The target is a chromo domain-containing protein from Agaricomycetes.

Target sequence: MRPPPDLFNGEEEYKVEVIVGHKTTQGGIRYQIKWKGYSSAENTWEPESALIPNAKEILQQYKKAKKLQ

Starting nanobody, numbered sequentially along the chain: DVQLVESGGGLVQPGGSLRLSCAASGDTSGIRKMGWYRQAPGKQRELVATIDGFGETYYADSVKGRFTISRDNAKNTVYLQMNSLRPEDTAVYYCNAPVLGEGLKMQRYWGQGTLVTVSS

Folding the sequences together gives this model.
């Protein structure tokens, strides 16, 4: 049996590098997030509520640029 | 917490196929995507494939066209269908599930790994 991966099962704060797109789902608008320090393979789709605590300014700039409410 | 259990590894001849499974259990509501990484002897772990809850996939160039990732959302299980296997695919394959929590805190969960050996 090989040893486990080098990375620990740990919690870390991810920082938004840029919002690369958005789409409408039944649960509302989702924003595709490029995470700072991670490749685009690690992008995730996040609701507005996930972004407001730590990335509100980036979200509002994106919404203004795309004329979203 | 999330628990990930891989299965389906084994010994296979070059050109053969295997299907890996990774079942997620526990507090799975925050899982954003699931994926497979692999680590060969003496090499760094590398990303193989990912799939998110919307069905969007990513594949490393080395496996594109040969491997297919899929997900059964009802079972919180992902599968990796590996076709046209080559000796260089020999590695321990790990399932990974990042969980995004409050404050953009990301917890990465890893399975125990399942060994795939491709040899004559």
């Amino acid at each position: 049996m090989r040893p486990p991966p080098d990375l620990f099962n740990g919690e870390e704060e991810y920082k938004v590098e840029v919002i690369v797109g958005h789409k409408t789902t039944q649960g509302g608008i989702r924003y595709q997030i490029k995470w700072k320090g991670y490749s685009s393979a690690e992008n995730t789709w996040e609701p507005e509520s996930a972004l407001i605590p730590n990335a509100k300014e980036i979200l509002q700039q994106y919404k203004k640029a795309k004329k979203l409410q | 917490d999330v628990q990930l259990v891989e299965s389906g590894g084994g010994l296979v001849q070059p050109g053969g196929s295997l299907r890996l499974s990774c079942a997620a259990s526990g507090d799975t509501s925050g899982i954003r995507k699931m994926g497979w990484y692999r680590q060969a002897p003496g090499k760094q772990r590398e990303l193989v494939a990912t799939i998110d809850g919307f069905g969007e996939t990513y594949y490393a160039d080395s496996v594109k066209g040969r491997f297919t990732i899929s997900r059964d959302n009802a079972k919180n299980t992902v599968y990796l269908q590996m076709n046209s296997l080559r000796p260089e695919d020999t590695a321990v394959y790990y399932c990974n599930a990042p969980v995004l929590g409050e404050g953009l805190k990301m917890q990465r969960y890893w399975g125990q790994g399942t060994l795939v050996t491709v040899s004559s």

All structures and outcomes here come from computed predictions, not from measurements of binding.

## Round 1

What does p.Arg32Met/p.Leu104Ile do to the starting nanobody? Predicted affinity is lower, so the starting design remains the parent sequence. Arg32 in CDR1 forms a salt bridge with target Glu46, while Leu104 in CDR3 rests against target Trp35 and Asn54. The variant cannot be placed reliably. Losing the charge pair is a plausible cost, though isoleucine's different branching may also matter.

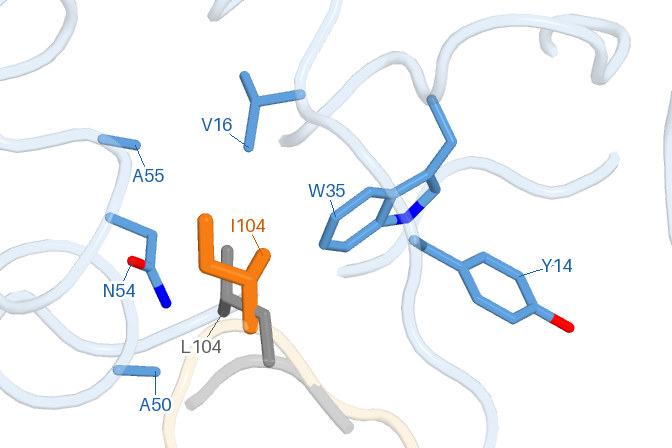
The p.Leu104Ile change, with the old side chain gray, the new one orange, and target residues including Tyr14, Trp35 and Asn54 blue. Dashes in these pictures mark polar contacts in a single prediction; some don't hold up in repeat predictions, and the text doesn't count them.

## Round 2

How does p.Lys33Ala/p.Leu104Trp/p.Met106Val/p.Gln107Trp fare? The modelled interaction gets far weaker. In the parent sequence, Lys33 hydrogen-bonds to the target backbone at Ala41 and Asn43, and binder residues 104, 106 and 107 bond to it at Tyr14, Glu12 and Asn9. No dependable pose remains. Alanine cannot supply lysine's bonds, and two bulky tryptophans may disturb the fit of CDR3.

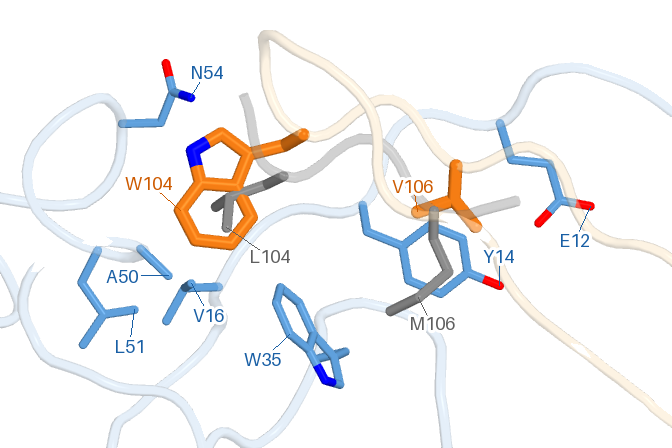
The p.Leu104Trp/p.Met106Val changes beside target Glu12, Tyr14, Trp35 and Asn54.

## Round 3

What follows from p.Lys33Arg/p.Glu56Pro? This variant is far less likely to bind, by the model, and its placement is uncertain. Glu56 in CDR2 pairs with target Lys23 and both touches and hydrogen-bonds to target Trp45. Proline removes that charge and constrains the backbone, while arginine may fit the binder's Lys33 site poorly despite staying positive.

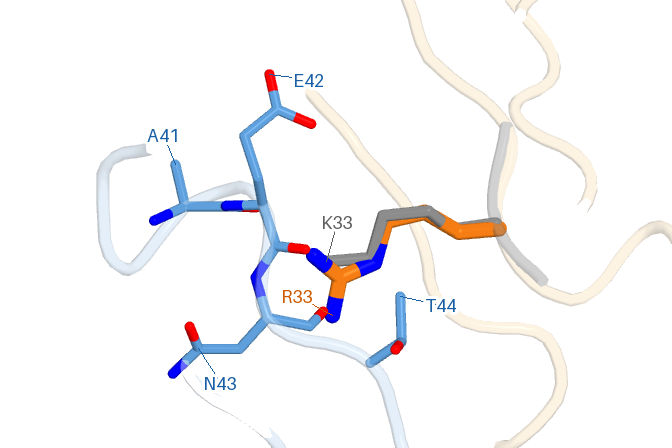
The p.Lys33Arg change, laid onto the parent's pose, near target Ala41 through Thr44.

## Round 4

How does the design respond to p.Leu104Ala/p.Lys105Ile/p.Gln107Glu/p.Arg108Lys, all in CDR3? It is predicted to bind more weakly. The parent's Lys105 and Gln107 lie along an acidic target stretch containing Glu11 and Glu13, and its Arg108 bonds to target Tyr14 and Glu42. A more negative loop could be repelled here, but with no trustworthy new structure this is only an inference.

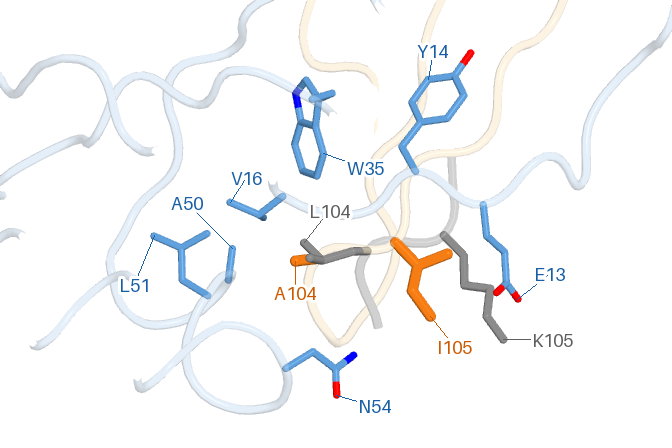
The p.Leu104Ala/p.Lys105Ile changes with target Glu13, Tyr14, Trp35 and Asn54.

## Round 5

What happens with p.Arg32Asn/p.Phe54Glu/p.Glu56Ile/p.Tyr58Phe, spanning CDR1 and CDR2? Predicted affinity is much lower, and no clear binding mode emerges. The changes remove the salt-bridge partners of target Glu46 and Lys23. They also put a carboxylate where the binder's Phe54 ring covers target Lys23, Thr25 and Trp45. Any of these could contribute.

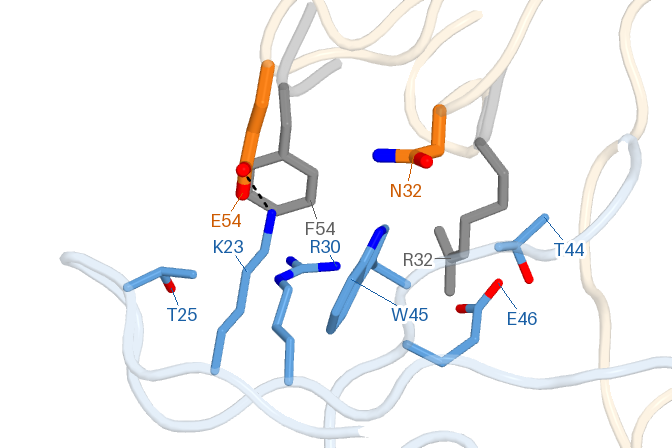
The p.Arg32Asn/p.Phe54Glu changes among target Lys23, Thr25, Trp45 and Glu46.

## Round 6

Does p.Tyr58Ile/p.Gln107Ser help or hurt? Predicted affinity is about the same, and the parent sequence stays. Isoleucine in CDR2 meets target Ala41 as tyrosine does. Serine in CDR3 loses glutamine's bond to the backbone of target Asn9 and only grazes Gly10 and Glu11, while binder Met106 gains contact with target Trp35. Neither original side chain appears essential.

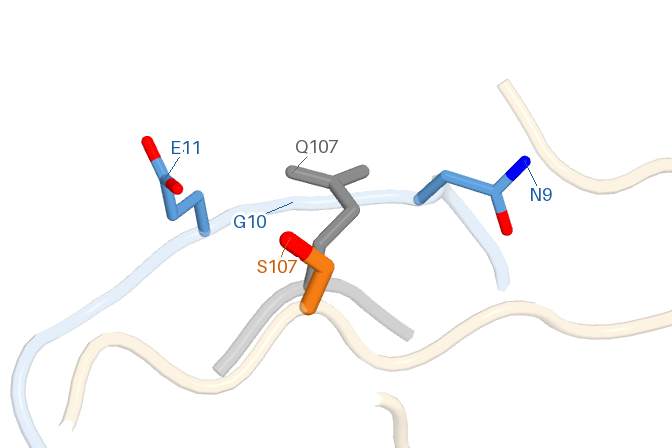
The p.Gln107Ser change alongside target Asn9, Gly10 and Glu11.

## Round 7

What does p.Lys33Gln do alone? The modelled interaction gets weaker. This CDR1 lysine donates hydrogen bonds to the target backbone on either side of acidic Glu42. The variant has no reliable pose, but a neutral amide may suit this loop less well than a positive charge.

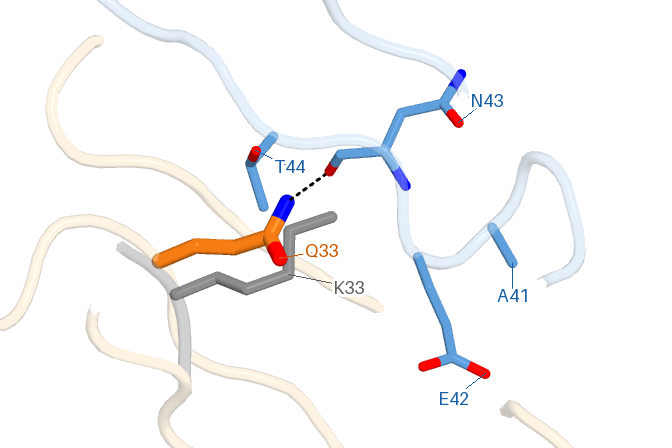
The p.Lys33Gln change facing target Ala41, Glu42, Asn43 and Thr44.

## Round 8

And p.Arg108Gly, in CDR3? By the model, the nanobody is less likely to bind. Arginine provides a hydrogen bond to target Tyr14 and a salt bridge to Glu42. Glycine has no side chain to make either, which probably explains the result, although the new geometry is uncertain.

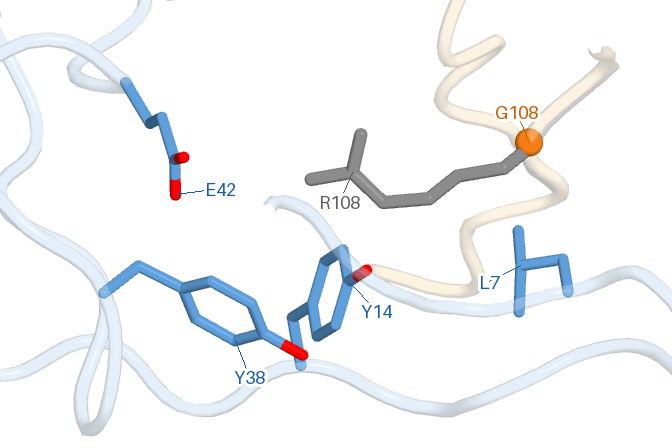
The p.Arg108Gly change near target Tyr14, Tyr38 and Glu42.

## Round 9

Where does p.Phe54Met/p.Gly103Arg lead? The variant is predicted to bind more weakly and lacks a convincing pose. Methionine removes the flat CDR2 ring lying against target Trp45. In CDR3, Gly103 only brushes target Glu13 and Asn54, but arginine could crowd or stiffen the loop. The two effects cannot be separated.

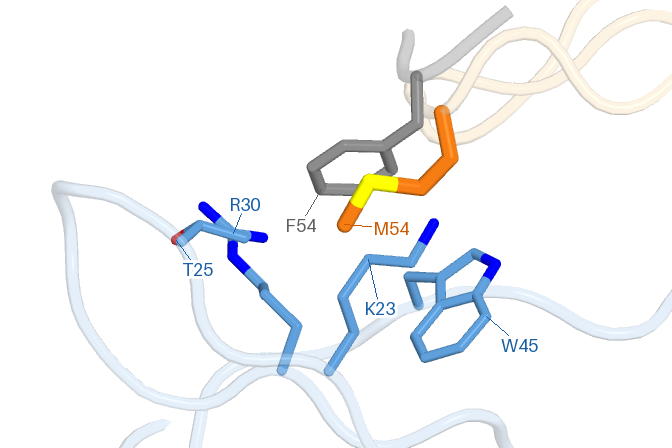
The p.Phe54Met change beside target Lys23, Thr25, Arg30 and Trp45.

## Round 10

What comes of p.Pro98Met, in CDR3? Predicted affinity is higher, and this becomes the parent sequence. Proline makes no consistent target contact, whereas methionine reaches target Tyr38 and Glu42, suggesting that its long, flexible chain fills unused space.

The pose also shifts. Binder Lys33, Leu104 and Met106 gain contact with target Glu42, Leu51 and Trp35, respectively. Binder Leu104 loses its backbone bond to target Tyr14, and Leu100 and Lys105 leave target Glu46 and Glu11.

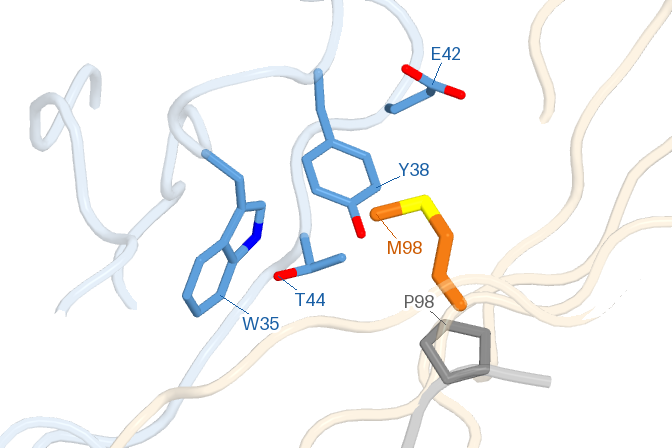
The p.Pro98Met change among target Trp35, Tyr38, Glu42 and Thr44.

## Round 11

How does p.Lys33Gln behave with binder Met98 present? The modelled interaction gets weaker, so lysine stays. Glutamine keeps the hydrogen bonds to the target backbone at Ala41 and Asn43 and the contact with Glu42. The contacts therefore do not explain the drop, though the lost charge might.

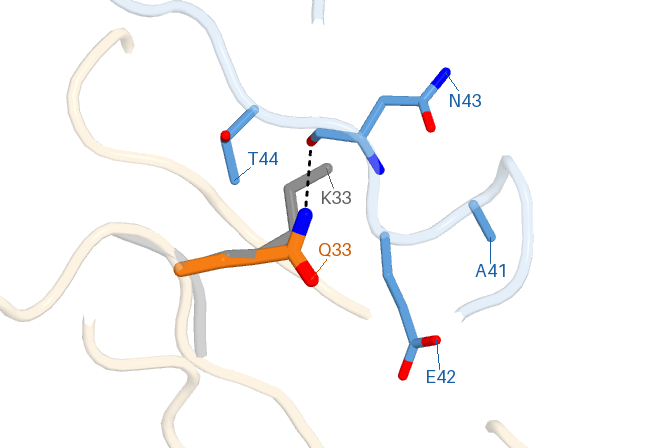
The p.Lys33Gln change with target Ala41 through Thr44.

## Round 12

What is the effect of p.Leu104Ser, in CDR3? Predicted affinity is essentially unchanged, and the change is not kept. Leucine nestles against target Val16, Trp35, Leu51 and Asn54, while serine instead hydrogen-bonds to the backbone of target Ala50. Binder Lys105 also reaches target Lys15, and binder Gln107 bonds to target Glu13. These gains may offset the lost hydrophobic packing.

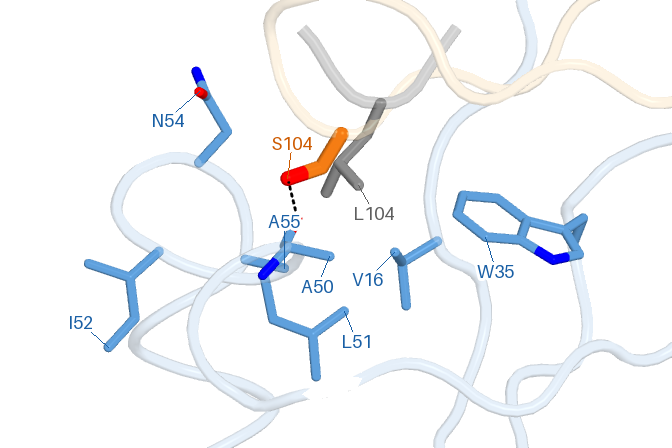
The p.Leu104Ser change near target Val16, Trp35, Ala50 and Leu51.

## Round 13

Which way does p.Thr50Leu/p.Lys105Ile move the prediction? The nanobody is predicted to bind more tightly, and both changes enter the parent sequence. In CDR2, threonine scarcely reaches target Ala41, whereas the larger leucine sits against Glu42. In CDR3, isoleucine gives up lysine's contact with target Glu13 and only skims Pro5 and Lys15. Leucine's packing is an appealing explanation, but neither change is tested alone.

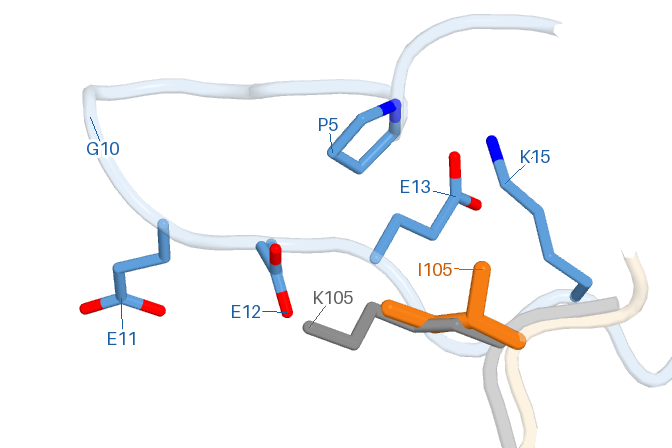
The p.Lys105Ile change beside target Pro5, Glu13 and Lys15.

## Round 14

What about p.Tyr58Trp/p.Arg108Lys? The modelled interaction holds about level, leaving the parent sequence as it is. Tryptophan retains the CDR2 contact with target Ala41, which binder Leu50 now also touches. Lysine, like arginine, lies against target Tyr38 and pairs with Glu42, suggesting that either positive side chain serves.

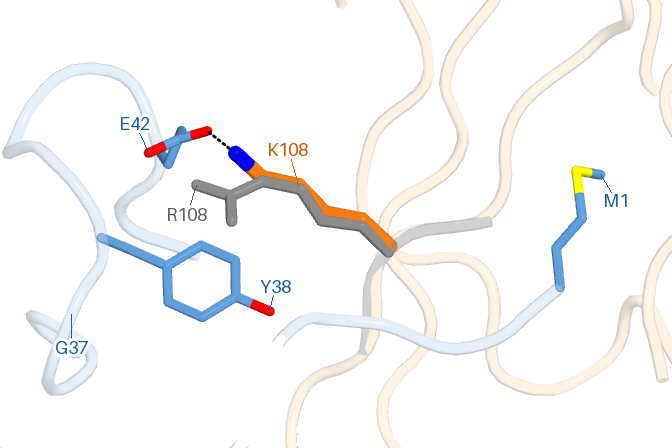
The p.Arg108Lys change facing target Tyr38 and Glu42.

## Round 15

How does p.Arg32Met/p.Lys33Ser/p.Leu50Phe/p.Tyr109Leu compare? It is much less likely to bind, by the model, with no settled pose. CDR1 loses the positive charges next to target Glu46 and Glu42, and phenylalanine may be too bulky where binder Leu50 meets Glu42. Tyr109 in CDR3 has no regular target contact to lose, though indirect effects are possible.

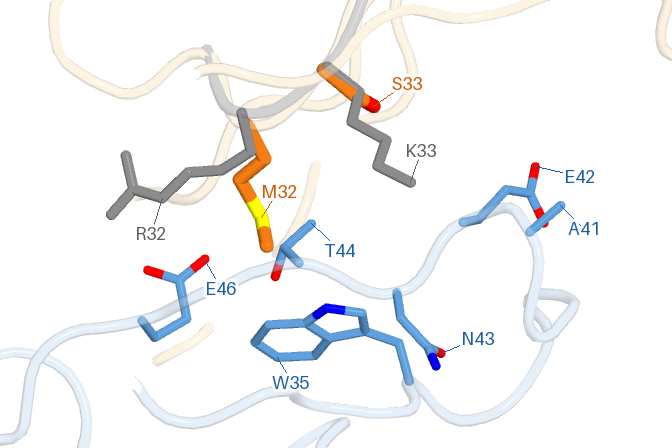
The p.Arg32Met/p.Lys33Ser changes, laid onto the parent's pose, near target Glu42, Thr44 and Glu46.

## Round 16

What does p.Lys33Pro/p.Leu104Lys/p.Ile105Glu/p.Arg108His bring? Predicted affinity is far lower, and the complex cannot be modelled with confidence. Proline cannot replace binder Lys33's hydrogen bonds, and mostly neutral histidine is a poor salt-bridge partner for target Glu42. Lysine also introduces charge where binder Leu104 meets the target's nonpolar Trp35 and Leu51. Several costs probably add up.

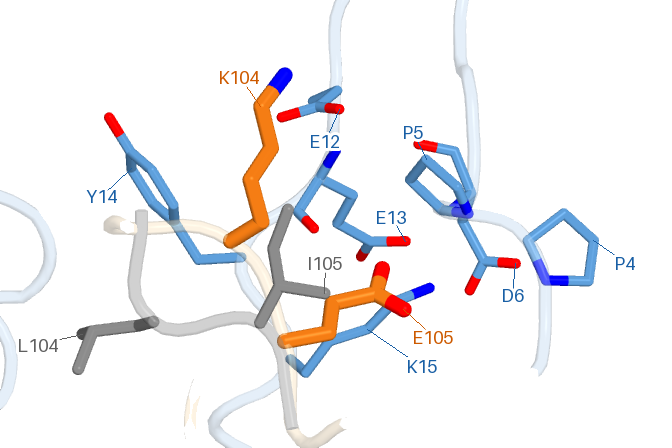
The p.Leu104Lys/p.Ile105Glu changes, laid onto the parent's pose, with target Pro5 and Glu12 through Lys15.

## Round 17

How does p.Ile105Met turn out? The variant is about as likely to bind, by the model, and isoleucine stays. Methionine turns a glancing CDR3 contact with target Lys15 into a fuller one, but packing here seems to count for little.

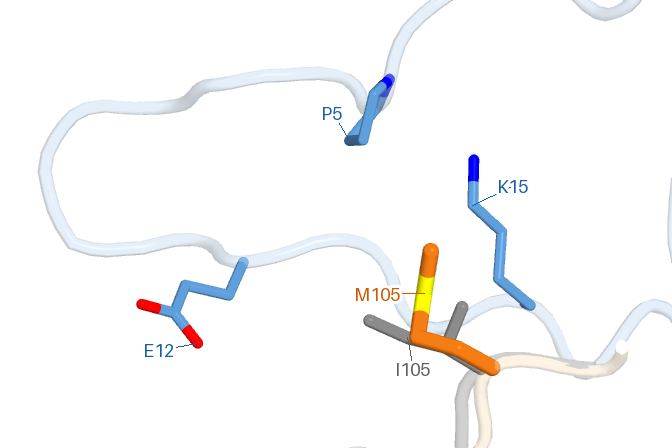
The p.Ile105Met change near target Pro5, Glu12 and Lys15.

## Round 18

What results from p.Gly30Asn/p.Lys33Gln/p.Leu104Ser/p.Arg108Lys? The modelled interaction gets stronger, and all four changes join the parent sequence. In CDR1, position 30 makes no lasting target contact before or after. Gln33 trades lysine's backbone bonds and Glu42 contact for packing against target Thr44, which binder Arg32 leaves. In CDR3, Ser104 swaps hydrophobic packing for a bond to the backbone of target Ala50, and Lys108 keeps the salt bridge to target Glu42.

Binder Leu100 also gains contact with target Ala50, and binder Met106 pairs its backbone with that of target Tyr14. Since p.Lys33Gln alone lowers predicted affinity twice, its effect may depend on context or be outweighed here. No single change can take the credit.

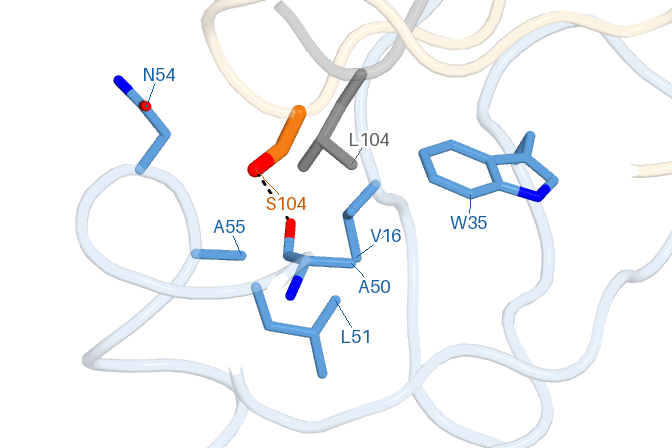
The p.Leu104Ser change among target Trp35, Ala50, Leu51 and Asn54.

## Round 19

What does p.Tyr58Trp do by itself? Predicted affinity stays much the same, and tyrosine is retained. Either CDR2 ring leans on target Ala41, and the larger one finds no additional partner.

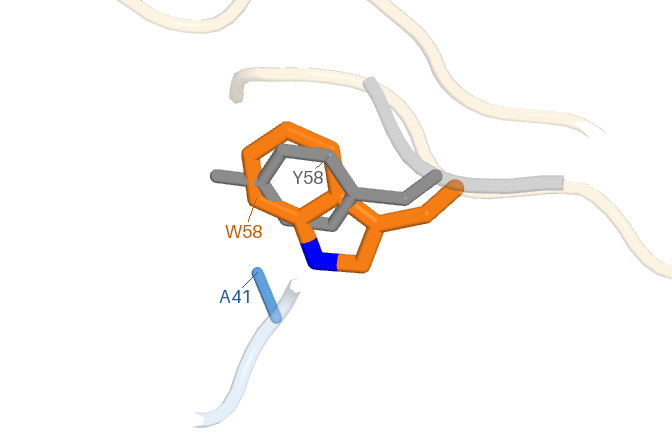
The p.Tyr58Trp change against target Ala41.

## What the predictions favor

The best design comes from round 18 and carries p.Gly30Asn/p.Lys33Gln/p.Thr50Leu/p.Pro98Met/p.Leu104Ser/p.Lys105Ile/p.Arg108Lys. It has a confidently modelled interface and is predicted to bind far more tightly than the start.

Final sequence: DVQLVESGGGLVQPGGSLRLSCAASGDTSNIRQMGWYRQAPGKQRELVALIDGFGETYYADSVKGRFTISRDNAKNTVYLQMNSLRPEDTAVYYCNAMVLGEGSIMQKYWGQGTLVTVSS

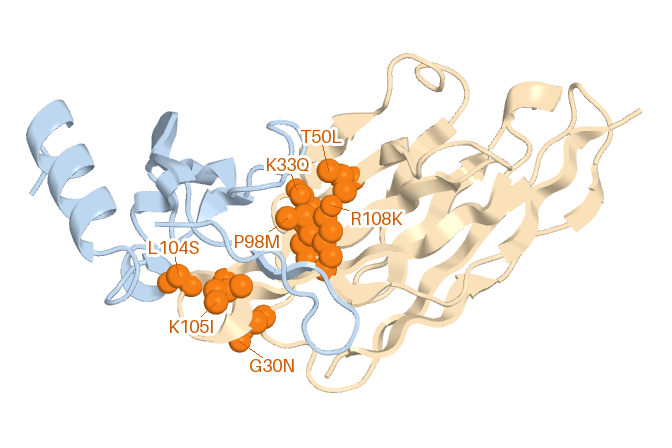
The final complex, with the target pale blue, the binder pale orange, and side chains that differ from the start as orange spheres.

The predictions favor a binder that surrounds target Glu42 and Tyr38. The nanobody does so with lysine or arginine at 108, a hydrogen bond from framework Tyr37, and nonpolar packing from Leu50 and Met98. Of the changes kept, only Met98 is shown to help by itself. Binder Leu100 and Met106 cover target Trp35, with the Met106 backbone bonded to target Tyr14. Elsewhere, binder Arg32 and Glu56 complement the charges of target Glu46 and Lys23, while binder Phe54 lays an aromatic ring against target Trp45.

There is latitude at binder positions 58 and 105, which accept different hydrophobic side chains, and at 104, where leucine's packing and serine's hydrogen bond both serve. Position 33 favors lysine over glutamine when changed alone. The predictions argue against stripping the side chain from 108, and against combinations that remove the charges at 32 or 56, lose the ring at 54, or put proline at 33 or 56.